# Mutating a minibinder against a DUF309 protein

The target is a DUF309 domain-containing protein from Nitrososphaerota.

Target sequence: MARYIVHLSNNGFSAKNAMDLLLKARDLIDDNTIIRDSRISSKYVEFDITTTVEKLDNFISKLSTILPVANTTEIVENVIEKENAIEYAKSLFNDERYWECHEALESIWKKESDNEKSLLQGIILTCAAFVHSQKDEVNICITMLGRSMEKLQDANGIYHTIDMDRFKKLILDIINMKNIKYFKI

Starting binder sequence: MIEELTDEEALEILRREFFFRGYMPDDENENHQFTPEEVREILEKVVGGPVPEEIVQRILRLANQ

Predicted structure:
Amino acid sequence: MARYIVHLSNNGFSAKNAMDLLLKARDLIDDNTIIRDSRISSKYVEFDITTTVEKLDNFISKLSTILPVANTTEIVENVIEKENAIEYAKSLFNDERYWECHEALESIWKKESDNEKSLLQGIILTCAAFVHSQKDEVNICITMLGRSMEKLQDANGIYHTIDMDRFKKLILDIINMKNIKYFKI
Amino acid sequence: MIEELTDEEALEILRREFFFRGYMPDDENENHQFTPEEVREILEKVVGGPVPEEIVQRILRLANQ
């Protein structure tokens, strides 16, 4: 089986609807399909699915009865140059596609050491925290942002066009106010 | 539904979901030992249904090798 991320165009659902939408989508599935999760952004209702290539098109057709399908991405290991992978991760982060952003950064993180590995772990933890926020799991989000700040203790300045001082400030604001606001990097 | 997954697929589910529960795979914690409760909770959450005890125990043994 293979893993796909399916984005439906959102028309007003919030993170509080994530479980109801997950259950609704799970009522549509046949054999050889697993819906692992649902995540809600302002632009997308996102489903994380595992299915066979033979079942994919039929299942996407069923999901389209909930909302229009905007795109489908197969999750594969990619060999991407570091600069391109970071740029891609930035575009995903700025599109609130945090699960895919964490995947893109993990491919880089495994190859790094010392301070750069810790910086990437901090950004990866922020992505994972925001995945939880997209499911209305606010307490887990705040806890994981705290762990991100631990990894980012020594991070500062510009990292591949990302302002790490601003990044840390925005995370600290979220933690201190207990009010999750997504931001651009 | 869980019966349609290979052991490798079930292990991948377990390990990835464990990360998103607030654990980071890093050098220090790569040797995490799963409990039967962790295996059951994660697999049932992702599958959306009950997982037989024999599958829980099989995946537990493989994860803790």

All structures and binding outcomes here are computational predictions, and none has been measured.

## R16G and F20V

Once R16G and F20V are made, the predicted interaction with the target is severely undermined. In the starting design, binder Arg16 forms a salt bridge with target Glu103, while binder Phe20 rests against target Trp99, His102, Ala128 and Val131. Both sit in the first helix. Shrinking them plausibly removes too much contact, but the variant cannot be docked reliably enough to tell.

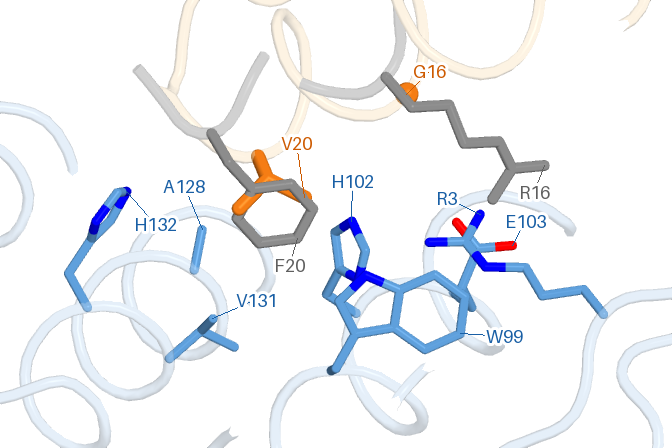
R16G and F20V near target Trp99, His102 and Glu103, with old side chains gray, new ones orange and target residues blue. Dashes in these pictures mark polar contacts in a single prediction; some don't hold up in repeat predictions, and the text doesn't count them.

## L5K, F19L and R21H

Variant L5K/F19L/R21H is predicted to lower affinity sharply. The binder's Leu5 originally lies against target Met1 and Ile34, its Phe19 against target His102 and Ile124, and its Arg21 only grazes target His132. No dependable complex emerges. Disturbing two hydrophobic contacts at once is a possible cause.

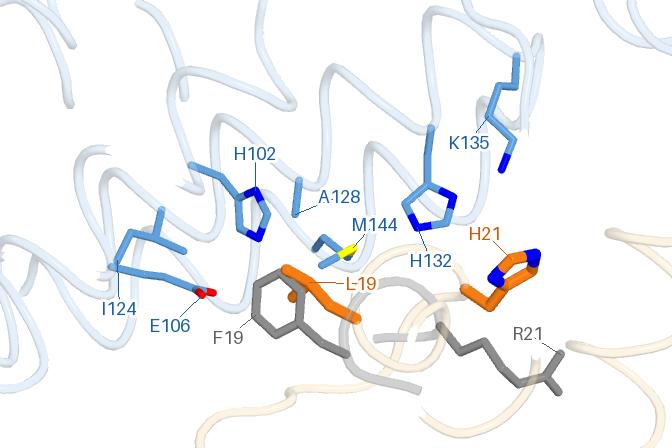
F19L and R21H near target His102, Ile124 and His132.

## L5A and Y23M

L5A with Y23M yields a binder expected to grip the target far less firmly than the starting design, with no clear binding position. Alanine shortens binder Leu5, and methionine replaces the loop residue Tyr23, which only brushes target Arg147. The old contacts alone hardly explain so large a loss.

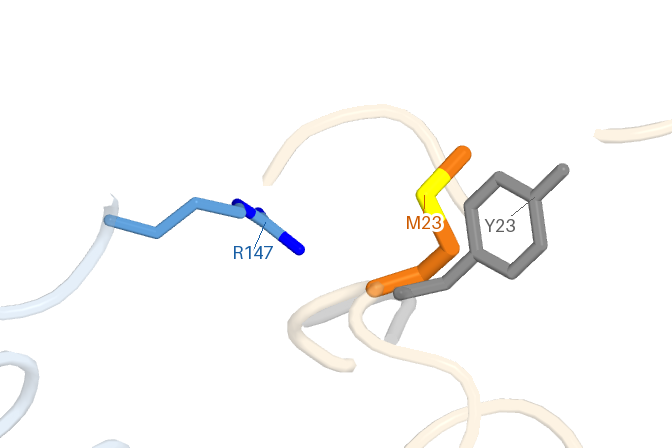
Y23M beside target Arg147.

## R16M, F20Y and V46A

The predicted effect of R16M, F20Y and V46A is strongly detrimental, and the binder's placement is uncertain. Met16 cannot keep the salt bridge to target Glu103, Tyr20 brings a hydroxyl to a largely hydrophobic patch, and Ala46 trims a third-helix valine that leans on target Arg36. Any of these could contribute.

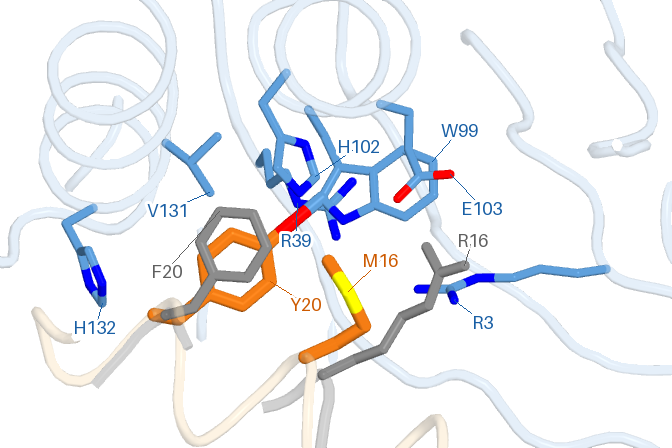
F20Y and R16M near target Trp99, His102 and Glu103.

## E9L, R16D and F20L

The predicted affinity conferred by E9L, R16D and F20L exceeds that of the starting design. Binder Arg16 sat close to the similarly charged target Arg3. Asp16 turns that repulsion into a salt bridge, although it now lies near the acidic target Asp48 and Glu103. Binder Leu20 keeps the contacts with target Trp99, His102 and Val131, and the backbone hydrogen bond to His132. Binder Leu9 trades a hydrogen bond to the backbone of target Met1 for packing against Thr50.

The charge reversal is an appealing explanation, but it is not isolated. All three mutations carry forward into the current lead.

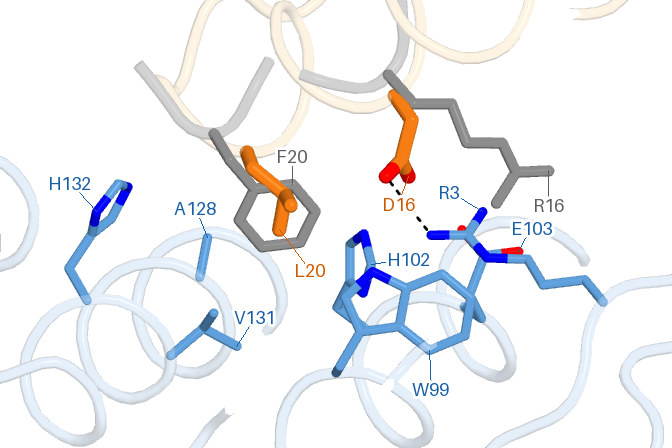
F20L and R16D near target Arg3, Trp99, His102 and Glu103.

## D16G, L20F and M24S

Once D16G, L20F and M24S are made, the modelled interaction stays about as strong as in the current lead, which is retained. Binder Gly16 gives up the salt bridge to target Arg3 but also escapes the acidic neighbours. Binder Ser24 loses methionine's packing against target Trp109, Gln121, Ile124 and Leu125. Meanwhile, binder Phe20 reaches target Ala128, and binder Phe19 gains Leu125 and Ala128, so losses and gains may cancel.

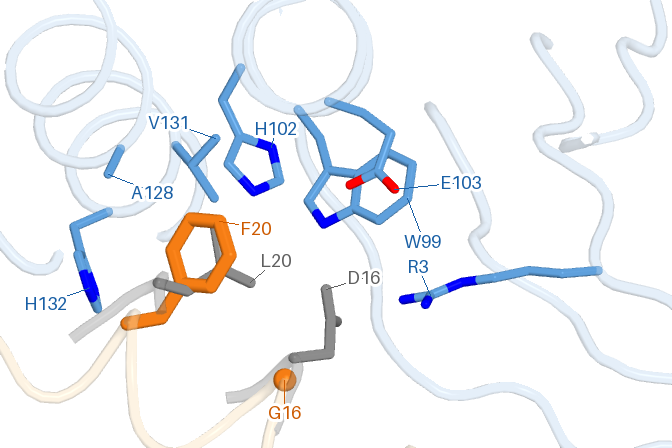
L20F and D16G near target Arg3, Trp99 and Ala128.

## L20F and G22M

Variant L20F/G22M is predicted to roughly preserve affinity, and the current lead stays. Binder Phe20 adds target Ala128 but loses the backbone hydrogen bond to His132. In the following loop, Met22 drops glycine's backbone hydrogen bond to target Arg147, while binder Tyr23 settles against target Met144. Extra packing may offset the lost hydrogen bonds.

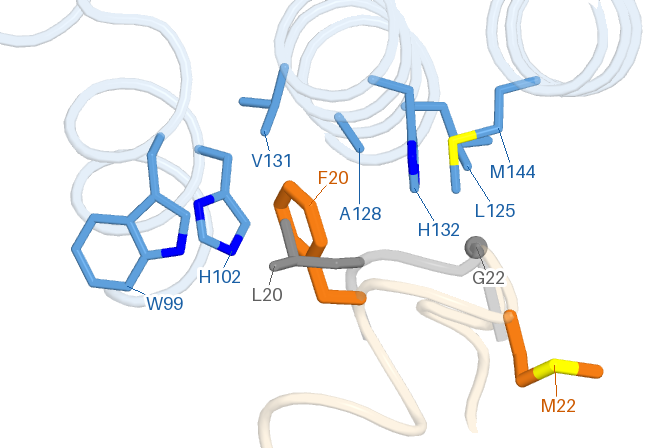
L20F and G22M near target Trp99, His132 and Met144.

## F19L, P25G and D26R

Together, F19L, P25G and D26R yield a binder expected to hold the target less firmly than the current lead. The binder's Phe19 and Pro25 lay against target Glu106 and Trp109 respectively, and their smaller replacements only skim them. Reversing the charge of binder Asp26 also removes a salt bridge to target Lys117. This whole stretch appears to loosen.

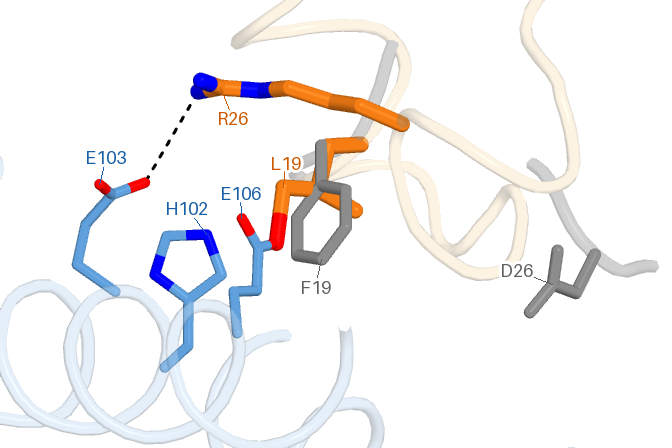
D26R and F19L near target His102, Glu103 and Glu106, with the old binder overlaid on the new pose.

## D16Q, L20Y and V46F

The computed effect of D16Q, L20Y and V46F on binding is very unfavorable, leaving no trustworthy docked structure. Binder Gln16 lacks the charge that paired with target Arg3, Tyr20 again brings a hydroxyl toward target Trp99 and Val131, and Phe46 adds bulk beside target Arg36. Since glycine was tolerated at position 16, the lost charge alone seems an insufficient explanation.

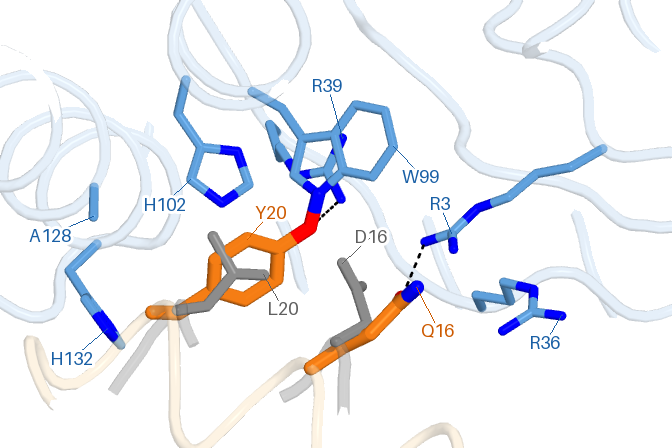
L20Y and D16Q near target Arg3, Trp99 and His102.

## F19L and V46L

The predicted affinity conferred by F19L and V46L trails far behind that of the current lead. Binder Leu19 still meets target Glu106. Binder Leu46 keeps the backbone hydrogen bond to target Arg26 but loses valine's packing on Arg36, and binder Leu9 leaves target Thr50. Valine's compact, branched shape may fit better, though these modest changes only partly explain the drop.

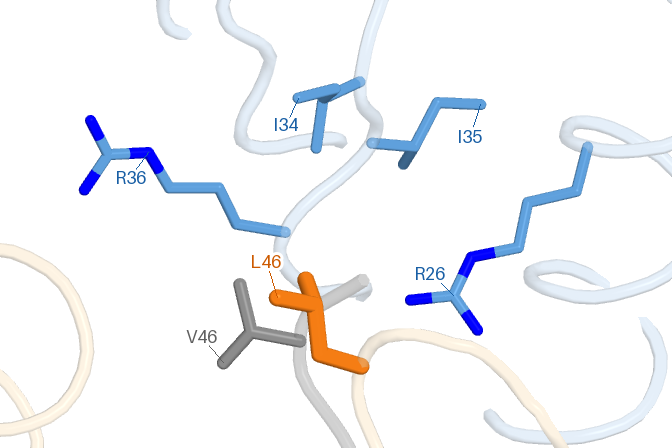
V46L near target Arg26 and Arg36.

## L9Q, E12F and F19A

Once L9Q, E12F and F19A are made, the predicted interaction is greatly weakened. All three lie in the binder's first helix. Gln9 loses the packing on target Thr50, Phe12 cannot keep glutamate's salt bridge to target Arg36, and Ala19 scarcely reaches target Glu106. Binder Asp16 picks up Arg36, apparently without making up for the lost packing.

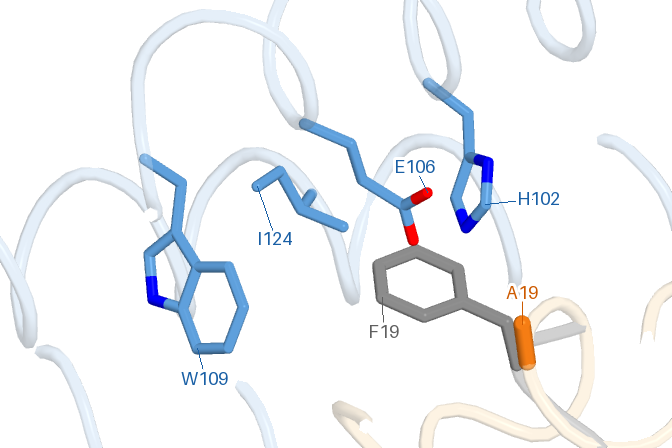
F19A near target His102, Glu106 and Ile124.

## A10I and R21Q

Variant A10I/R21Q is predicted to enhance affinity. Binder position 10 makes no consistent target contact with either residue, and position 21 only brushes target His132, Met144 and Arg147 before and after. Elsewhere, binder Leu5 regains target Met1 and Ile34, while binder Glu4 leaves target Asn32. Removing a positive charge near Arg147 may help, but the contacts give no clear cause. Both mutations join the current lead.

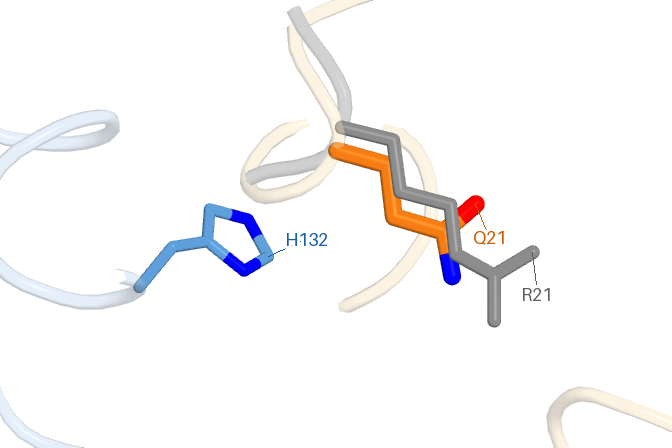
R21Q beside target His132.

## E12K, D27E and V56I

E12K, D27E and V56I yield a binder modelled to grip less firmly than the current lead. Binder Lys12 exchanges salt bridges with target Arg3 and Arg36 for one with Glu77, and binder Asp16 gains Arg36. Positions 27 and 56, in the second and fourth helices, have no stable target contact before or after. The contacts do not show which mutation is costly.

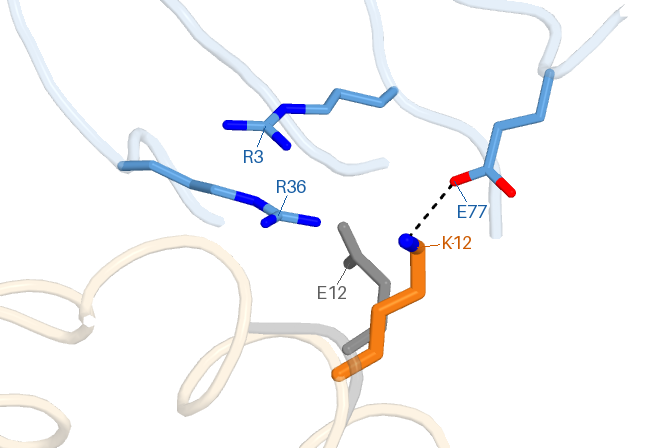
E12K near target Arg3, Arg36 and Glu77.

## E12I, D16N and L20A

The expected effect of E12I, D16N and L20A on binding is heavily detrimental, and no reliable binding mode appears. The binder loses both acids facing target Arg3, and its Ala20 is probably too short to cover target Trp99, His102, Ala128 and Val131. The charged and hydrophobic anchors are thus likely compromised together.

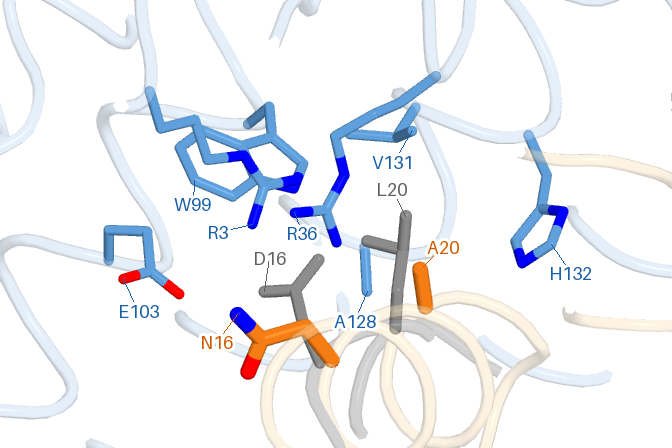
L20A and D16N near target Arg3, Trp99 and Val131.

## L20F, Y23K and D26V

The predicted affinity conferred by L20F, Y23K and D26V falls below that of the current lead. Binder Phe20 covers the same residues as leucine but loses the backbone hydrogen bond to target His132, and binder Phe19 comes away from target His102, Glu106 and Ile124. Binder Val26 loses a salt bridge, here to target Lys151, while Lys23 only grazes target Arg147. Phe20 was tolerated earlier, so the loop mutations or the combination may be responsible.

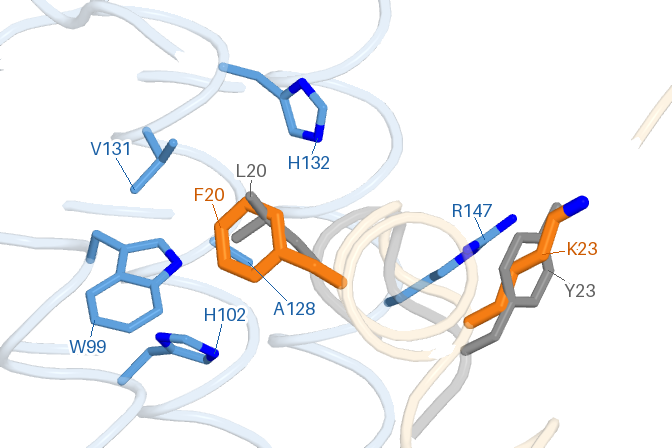
L20F and Y23K near target His102, His132 and Arg147.

## L20R and K45V

Once L20R and K45V are made, the computed interaction is drastically undermined. Binder Arg20 forms salt bridges with target Asp37 and Glu137, but abandons the patch around Trp99 and approaches the positive Lys135. Binder Val45 keeps the backbone hydrogen bond to target Arg26 and removes a like-charge pairing with Lys135. The new salt bridges seem a poor substitute for hydrophobic packing.

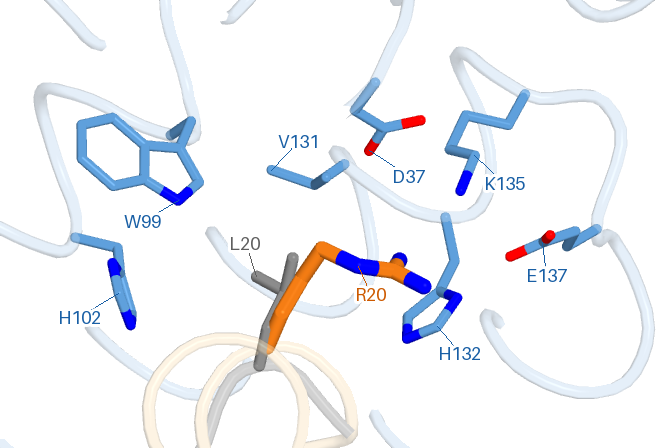
L20R near target Asp37, Trp99, Lys135 and Glu137.

## E12K, D27E and N29Q

Variant E12K/D27E/N29Q is predicted to raise affinity. None of the new residues makes a lasting target contact, and position 12 gives up its salt bridges. However, binder Asp16 now pairs with both target Arg3 and Arg36 and is clear of Glu103. The binder's Pro25 gains target Glu106 and its Asp26 gains Trp109, although its Met24 loses Leu125.

E12K and D27E lowered predicted affinity alongside V56I, so the difference lies in adding N29Q, keeping Val56, or both, presumably through indirect effects. All three mutations enter the current lead.

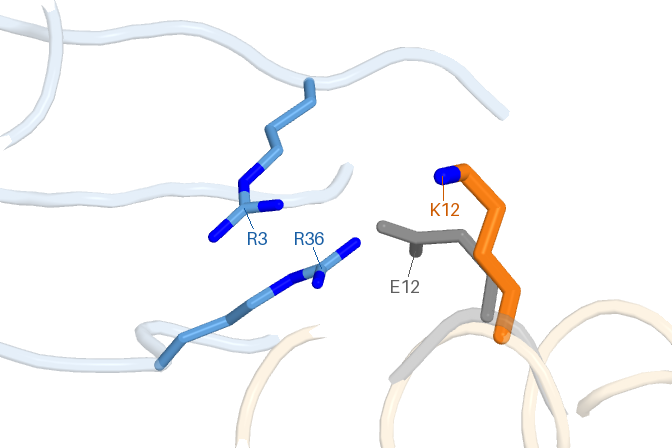
E12K near target Arg3 and Arg36.

## L9F and D16E

L9F with D16E yields a binder expected to hold the target less firmly than the current lead. Binder Glu16 keeps both salt bridges, to target Arg3 and Arg36. Binder Phe9 reaches target Thr50, but binder Leu5 loses target Ile34. The longer side chains may shift this end of the helix, though neither mutation is isolated.

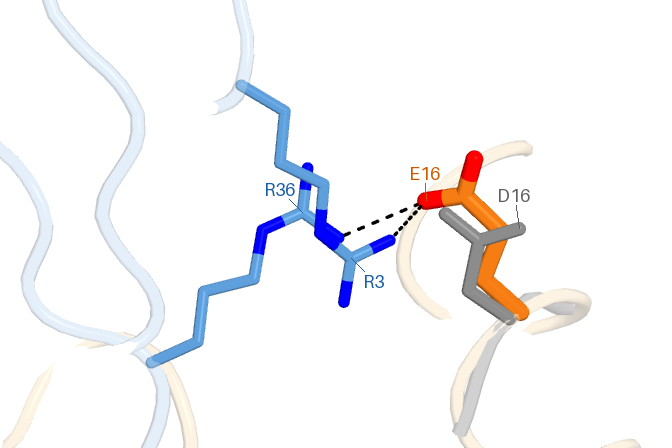
D16E near target Arg3 and Arg36.

## The final design

The best design is the E12K/D27E/N29Q variant, which also carries E9L, R16D, F20L, A10I and R21Q. It is predicted to bind far better than the starting design, with a confidently modelled interface.

Final binder sequence: MIEELTDELILKILRDEFFLQGYMPDEEQENHQFTPEEVREILEKVVGGPVPEEIVQRILRLANQ

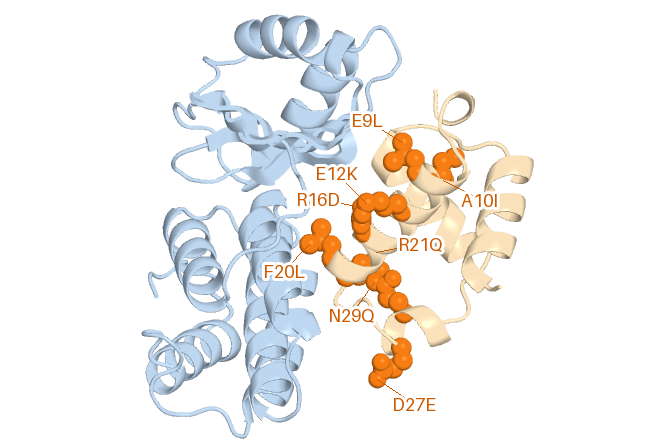
The whole final complex, with the target pale blue, the binder pale orange and side chains that differ from the start as orange spheres.

## What this target wants

The predictions favor leucine at binder position 20, with phenylalanine a workable alternative, covering target Trp99, His102, Ala128 and Val131. Beside it they favor binder Phe19, against target His102, Glu106 and Ile124. At position 16 they favor aspartate, paired with target Arg3 and Arg36, although glycine is tolerated in one combination. Position 12 need not be acidic.

Around this core, the favored binder places Leu5 on target Met1 and Ile34, and the Met24 to Asp26 loop on target Trp109. Backbone hydrogen bonds link binder positions 21 and 22 to target Arg147, and 45 and 46 to target Arg26, with the compact Val46 resting on target Arg36.

The predictions argue against small, charged or hydroxyl-bearing side chains at position 20, shrinking Phe19, and replacing Leu5, Asp26 or Val46. Each of these was tried only alongside other mutations, so treat them as recurring patterns rather than isolated effects.